# Reading an antibody interface with an ABM domain-containing protein

The target, an ABM domain-containing protein: MLTRVVRMTFQEDKVEEFLENFHANKEKIRNFPGCHHLELWQDENFKNIFMTYSFWDDEAALNQYRDSELFKSVWAVTKPLFAEKPSAFSAKKMVELP

The starting antibody Fv: VH: QVQLVQSGAEVKKPGASVKVSCKASGYIFTEYGIHWVRQAPGQGLEWMGRIIINIDAPKYAPRLQDRVTMTRDTSTSTVYMELSSLRSEDTAVYYCARIVMKPPLGEDVWGQGTTVTVSS VL: DVVMTQSPLSLPVTLGQPASISCKSSQSLVNNGGDNFLNWFQQRPGQSPRRLIYKASNRFSGVPDRFSGSGSGTDFTLKISRVEAEDVGVYYCMQRLKFPYTFGQGTRLEIK

Predicted starting complex, target first:
């Protein structure tokens, strides 16, 4: 199980557009083959900073999503809304407590 | 049916406050923003502000920001607009609206309007 | 604030004839993606506003094809190819690029 985190900083007047786009696509992303979990986070201090937190079968599953027409269409409408270049990383869960 | 239903007409004295409600139904309330637009008698439209429901993020027109507050209650799917320190020039019809950023996410929805009269 | 200026403010038109409404912004309405963030609204007598056009030229769902929008940057036009009785009302342009969002003064369309 691979964890993917993407951190995005939006232009302040583009936050509404980002959220509408996310809500329109969230079910398609969550139901993409190999996706097991999807959350959207807002930074506690900066209302224009958001993070996606998602689980994938493995790196191959994540890459299939990132190469998909779904991802390309979502990214095409999201990328123009950034104030800064986004950052992302992948990780494996080492420990989970109840 | 997607609807925005506003509270009834208000008559206020100068210096008072008014709180207009806007109840949403027929869609997922938290997935959209709500805008407030007012129209003085015989005048054009004035954007007052909007609130992003999901993140409780209001943004106000600078001319009004010291007097306007927009809030929401997700348990009742209701947005509120409060305007304080009322003046006679605040006499207007006040509309709440869901104004989508782009189709096909849905259609625009406007409330029926709330008449606020400020008179001595 | 972005100032939106409409002309004419009053537009008497004969039924079946074309109508044209100009809207000029004090600043460019083009975003980084090349889209013009200009809307057109119609307000019929006694009704709430209704959006006709988004992003300068795209008709909203259910808007008759006799309505068309054009223009870019700072100069925009709403055209009605053949005016019908139901088109009576006030037409507003609105920019949605920069806070605060702003409307033009309105153009009152009447049948003469």

The site centers on a target helix that presents acidic E16, E17 and E20, followed by H23 and K26. A loop carrying E12 and D13 leads into it, and the strand residues Q42 and F50 lie nearby.

Antibody residues are marked HC (heavy chain) or LC (light chain), and unmarked residues belong to the target. Numbering is sequential along each chain. All structures and binding effects described here are computed, not measured. Each variant is compared with the parent sequence, meaning the best design up to that point.

## CDR-H1 and CDR-H3 along the helix

HC E31→I, in CDR-H1, is predicted to weaken binding. The original glutamate rests against H23 and forms a salt bridge with K26, which isoleucine cannot do. The variant has no reliable modelled pose, so blaming that lost pairing is only an inference. Glutamate stays.

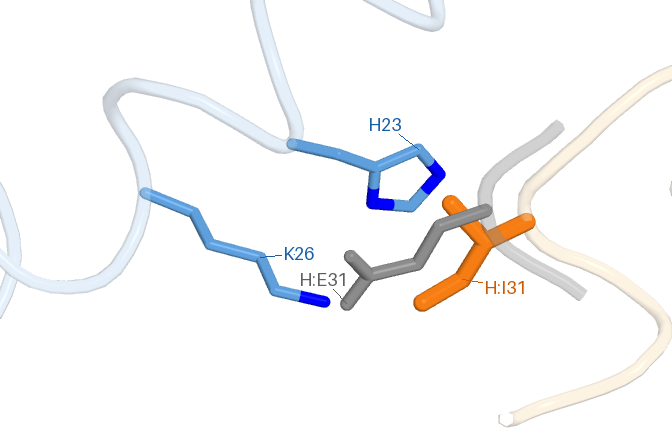
HC E31→I near H23 and K26, with the old side chain in gray, the new one in orange and target residues in blue. In every panel, a dashed line is a polar contact in that particular model; the description keeps to bonds found in a majority of the models.

With HC K102→S, in CDR-H3, predicted affinity increases greatly. Lysine only grazes E20, N21 and V77, whereas serine makes a backbone hydrogen bond to E20 and also hydrogen-bonds to N21. The surroundings adjust: HC Y32 meets E20 as HC L105 leaves it, HC H35 settles against E16, and LC R96 moves its salt bridge from E16 to E17.

Lysine might seem a natural partner for an acidic helix, but a small polar side chain probably fits this spot better. This variant becomes the parent sequence.

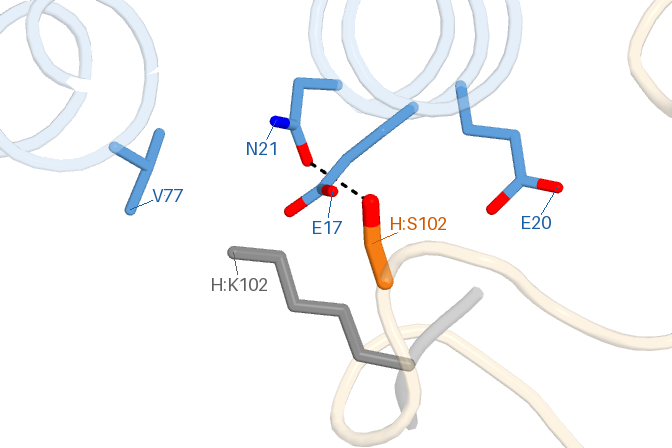
HC K102→S with target residues E17, E20, N21 and V77.

## CDR-H2 and neighboring CDR-H1

Predicted affinity decreases with HC I55→F, in CDR-H2. Isoleucine lies against L19 and Q42. Phenylalanine keeps Q42 and reaches V15, K47 and F50, but gives up L19, and the salt bridge from HC R50 to E16 disappears. The bulkier ring may unsettle the loop at a cost its new contacts cannot repay, and it is not kept.

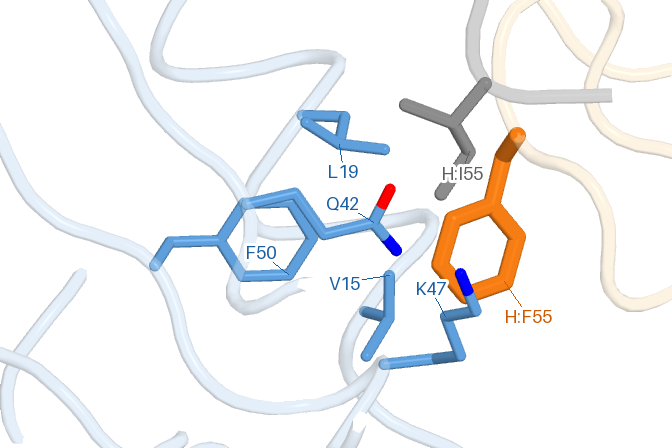
HC I55→F among target residues V15, L19, Q42, K47 and F50.

HC E31→I, now made in the parent sequence carrying HC S102, again decreases predicted affinity. This time the contacts can be read: isoleucine still touches H23 but has no link to K26. HC S102 gains a hydrogen bond to E20, while packing is lost between HC H35 and E16 and between LC N32 and P80. The result suggests that K26 needs a polar partner here, and glutamate remains.

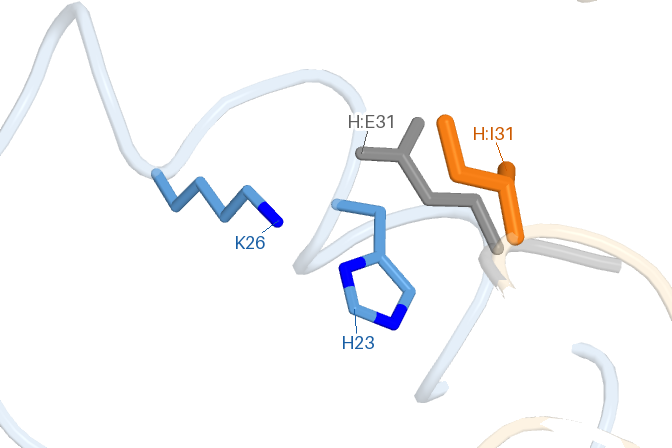
HC E31→I beside target residues H23 and K26.

The CDR-H2 replacement HC I52→K is predicted to weaken binding sharply. Isoleucine sits against V15 and E16, at the start of the helix. No trustworthy pose emerges for lysine, so its contacts are unknown. Plausibly, a long charged side chain is costly where a compact nonpolar one fits, even with a glutamate close by. Isoleucine is retained.

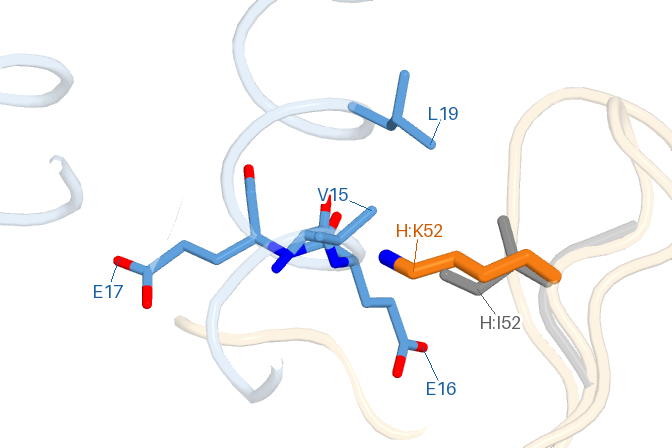
HC I52→K laid onto the earlier design's pose, with target residues V15, E16, E17 and L19.

## CDR-H3 at the middle of the helix

HC S102→T leaves predicted affinity about the same. Threonine preserves the backbone hydrogen bond to E20, trades the bond to N21 for another to E20, and nestles against E17 and E20. Either small hydroxyl-bearing residue seems to suit the position, and the N21 bond appears dispensable. Serine is carried forward.

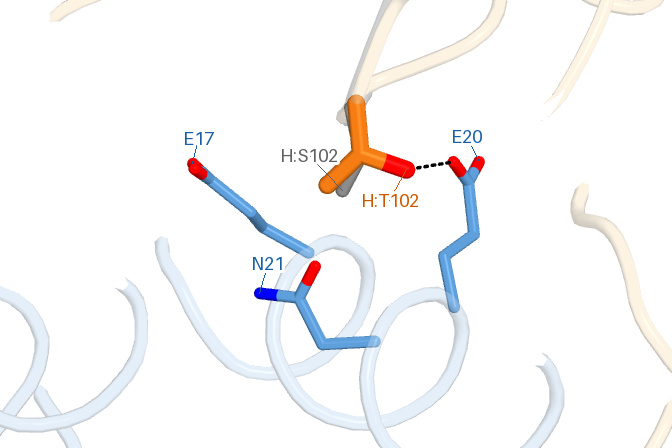
HC S102→T with target residues E17, E20 and N21.

## CDR-H2 and the target loops

No clear change in binding is predicted for HC K59→R, in CDR-H2. Both side chains form a salt bridge with E12, so the positive charge appears to do the same job in either form. Elsewhere, LC N32 loses touch with P80 at no evident cost. The parent sequence keeps lysine.

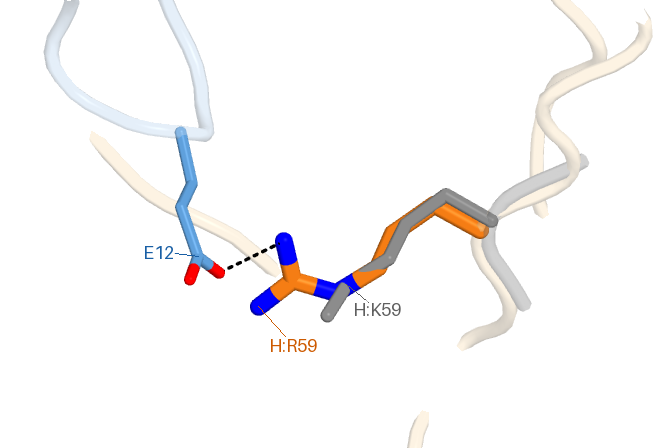
HC K59→R next to target residue E12.

HC A57→W, in the same loop, is predicted to strengthen binding. Alanine makes no lasting contact with the target, while tryptophan spans E12, V15 and K47. Its broad ring can cover both valine and the hydrocarbon stems of charged side chains, and filling this unused space is the likely benefit.

HC S102 also shifts a hydrogen bond from N21 to E20, and the contacts of HC L105 with A24 and LC N32 with P80 lapse. Tryptophan joins the parent sequence.

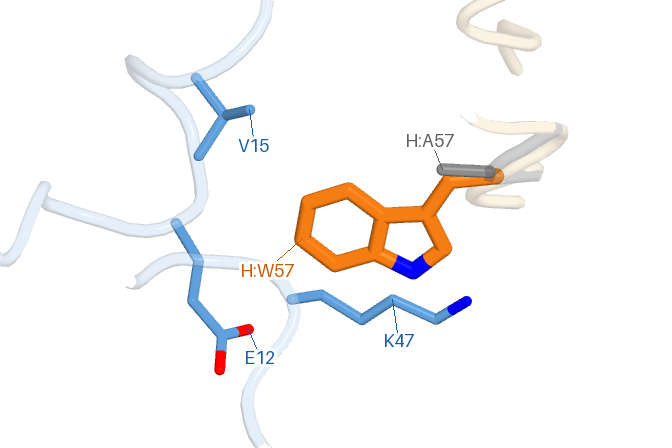
HC A57→W with target residues E12, V15 and K47.

## The heavy chain around H23

Predicted affinity holds roughly steady with HC T30→S, in CDR-H1. Threonine and serine each only brush H23, so the methyl group that distinguishes them probably has little to do at the interface. Threonine stays.

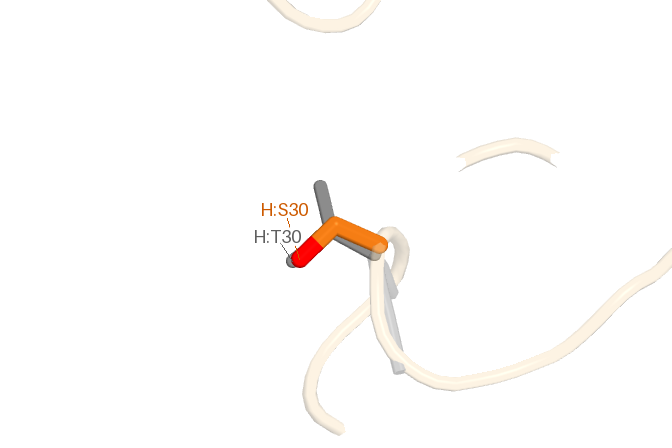
HC T30→S, with no target residue close enough to be drawn.

With HC N54→E, in CDR-H2, predicted affinity increases. Asparagine already hydrogen-bonds to H23, and glutamate keeps that bond while also lying against the histidine. Its side chain is a carbon longer, and the extra reach may allow a better fit. This replacement is carried forward.

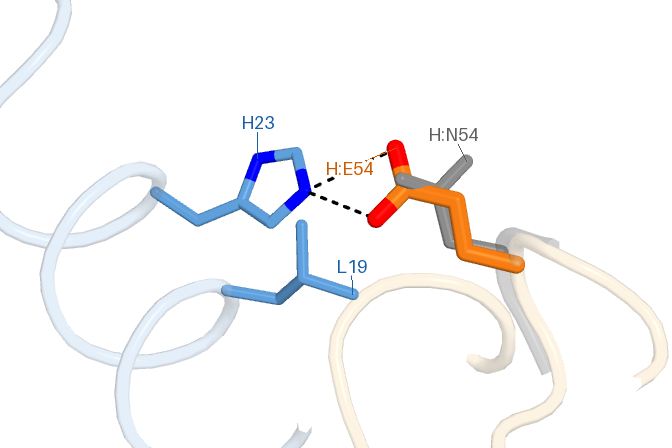
HC N54→E near target residues L19 and H23.

## The light chain at the edge of the site

LC F99→Y, in CDR-L3, makes little difference to predicted affinity. Either ring rests on D13, and the added hydroxyl finds no new partner. LC F37 loses contact with K14, and LC Y101 loses its hydrogen bond to the D13 backbone, apparently without much penalty. Phenylalanine is retained.

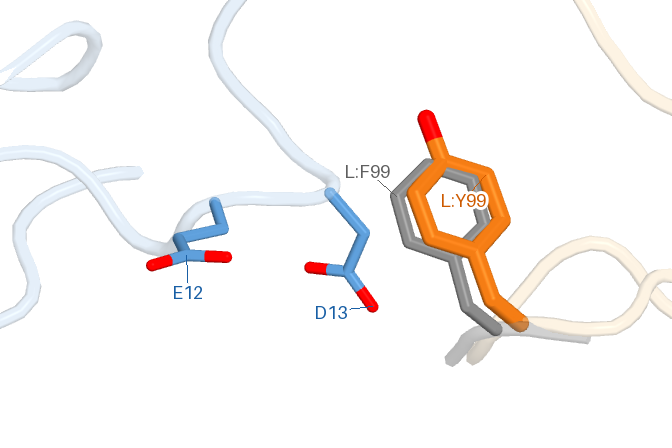
LC F99→Y beside target residues E12 and D13.

For LC G33→V, in CDR-L1, predicted binding is essentially unchanged. Glycine hardly reaches P80, whereas valine sits against it, though LC F37 comes away from K14. The gain and loss might cancel, or both might be minor. Valine is not adopted.

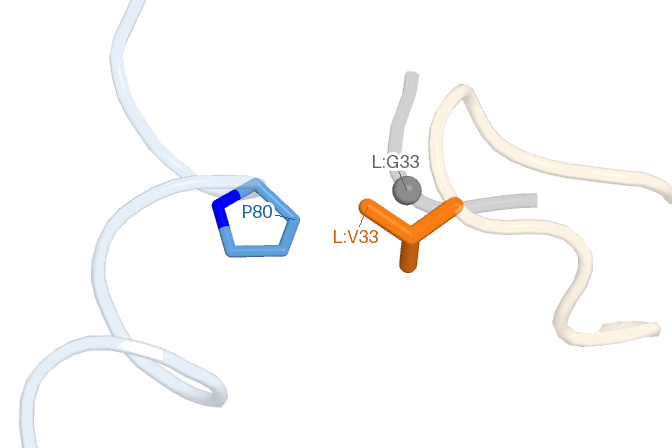
LC G33→V next to target residue P80.

LC G33→I also leaves predicted affinity about level. Isoleucine reaches P80 as valine does, this time with no loss elsewhere. Together, these variants suggest that covering this proline is worth little, and glycine remains.

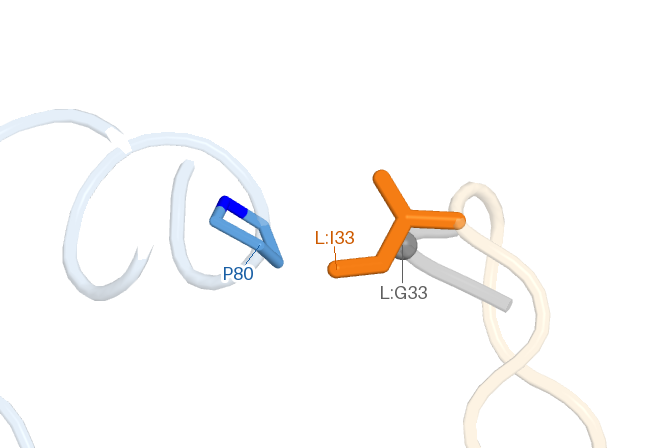
LC G33→I next to target residue P80.

## The H23 and K26 end of the helix

HC E31→Y is predicted to bind about as well as the parent sequence. Tyrosine maintains the H23 contact and replaces the salt bridge to K26 with a hydrogen bond. HC S102 regains N21 and HC L105 regains A24, while LC F37 loses K14. Set beside the isoleucine variants, this suggests that a polar link to K26 matters more than a negative charge. Glutamate stays.

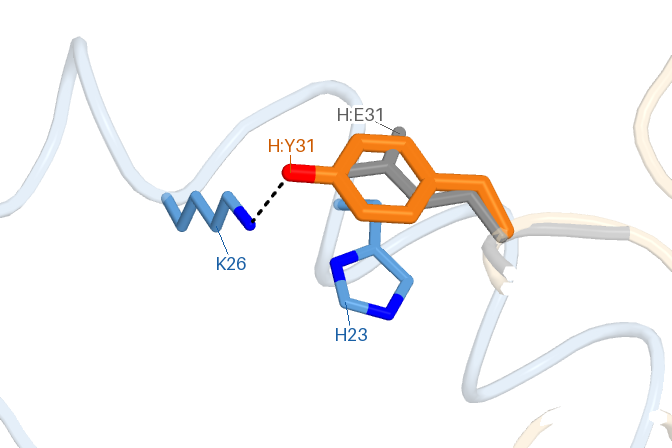
HC E31→Y with target residues H23 and K26.

Predicted affinity scarcely moves with HC E54→Q. Glutamine holds the hydrogen bond to H23, although the packing against it is lost. Because glutamine has glutamate's length without its charge, reach is a likelier explanation for glutamate's advantage over asparagine than charge or packing. The contacts alone do not settle this. Glutamate is kept.

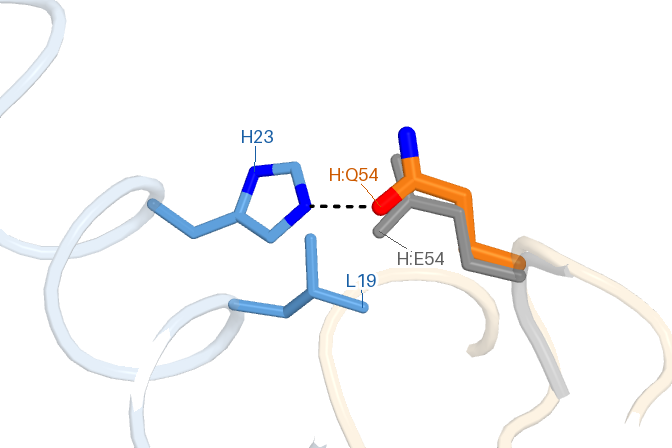
HC E54→Q near target residues L19 and H23.

## CDR-L3 beside D13

LC Y101→L has no appreciable effect on predicted binding. Tyrosine hydrogen-bonds to the D13 backbone, while leucine makes no persistent target contact. LC F37 also leaves K14, but HC L105 comes against N21 and A24. The hydrogen bond may be minor, or the new packing may compensate for it. The parent sequence keeps tyrosine.

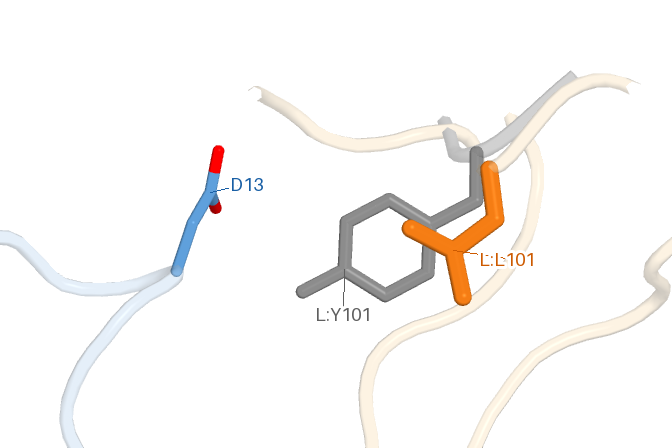
LC Y101→L beside target residue D13.

## The interface as a whole

The best design in the series carries HC N54→E/A57→W/K102→S. Its predicted affinity is far higher than that of the starting Fv, and its interface is modelled with confidence.

Its sequence: VH: QVQLVQSGAEVKKPGASVKVSCKASGYIFTEYGIHWVRQAPGQGLEWMGRIIIEIDWPKYAPRLQDRVTMTRDTSTSTVYMELSSLRSEDTAVYYCARIVMSPPLGEDVWGQGTTVTVSS VL: DVVMTQSPLSLPVTLGQPASISCKSSQSLVNNGGDNFLNWFQQRPGQSPRRLIYKASNRFSGVPDRFSGSGSGTDFTLKISRVEAEDVGVYYCMQRLKFPYTFGQGTRLEIK

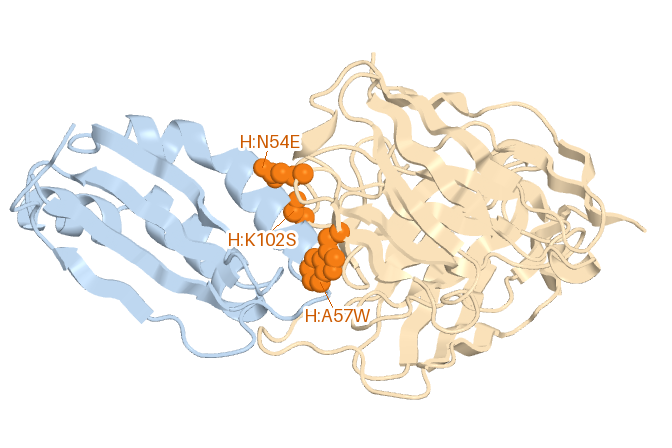
The whole final complex, with the target in pale blue, the binder in pale orange and side chains that differ from the start as orange spheres.

The predictions favor a binder that holds the target helix mainly through its heavy chain. They prefer a small hydroxyl-bearing residue at HC 102 beside E20, and tryptophan at HC 57 across E12, V15 and K47. Isoleucine suits both HC 52, against V15 and E16, and HC 55, against L19 and Q42. Farther along the helix, glutamate or glutamine at HC 54 reaches H23, and glutamate or tyrosine at HC 31 gives K26 a polar partner.

HC H35, HC R50, HC M101 and LC R96 also engage the helix's glutamates, although no variant tests them. Lysine and arginine serve equally at HC 59, and the light-chain positions examined tolerate change without rewarding it. The choices to avoid are lysine at HC 52 or HC 102, despite the acidic surface, along with phenylalanine at HC 55 and a purely nonpolar side chain such as isoleucine at HC 31.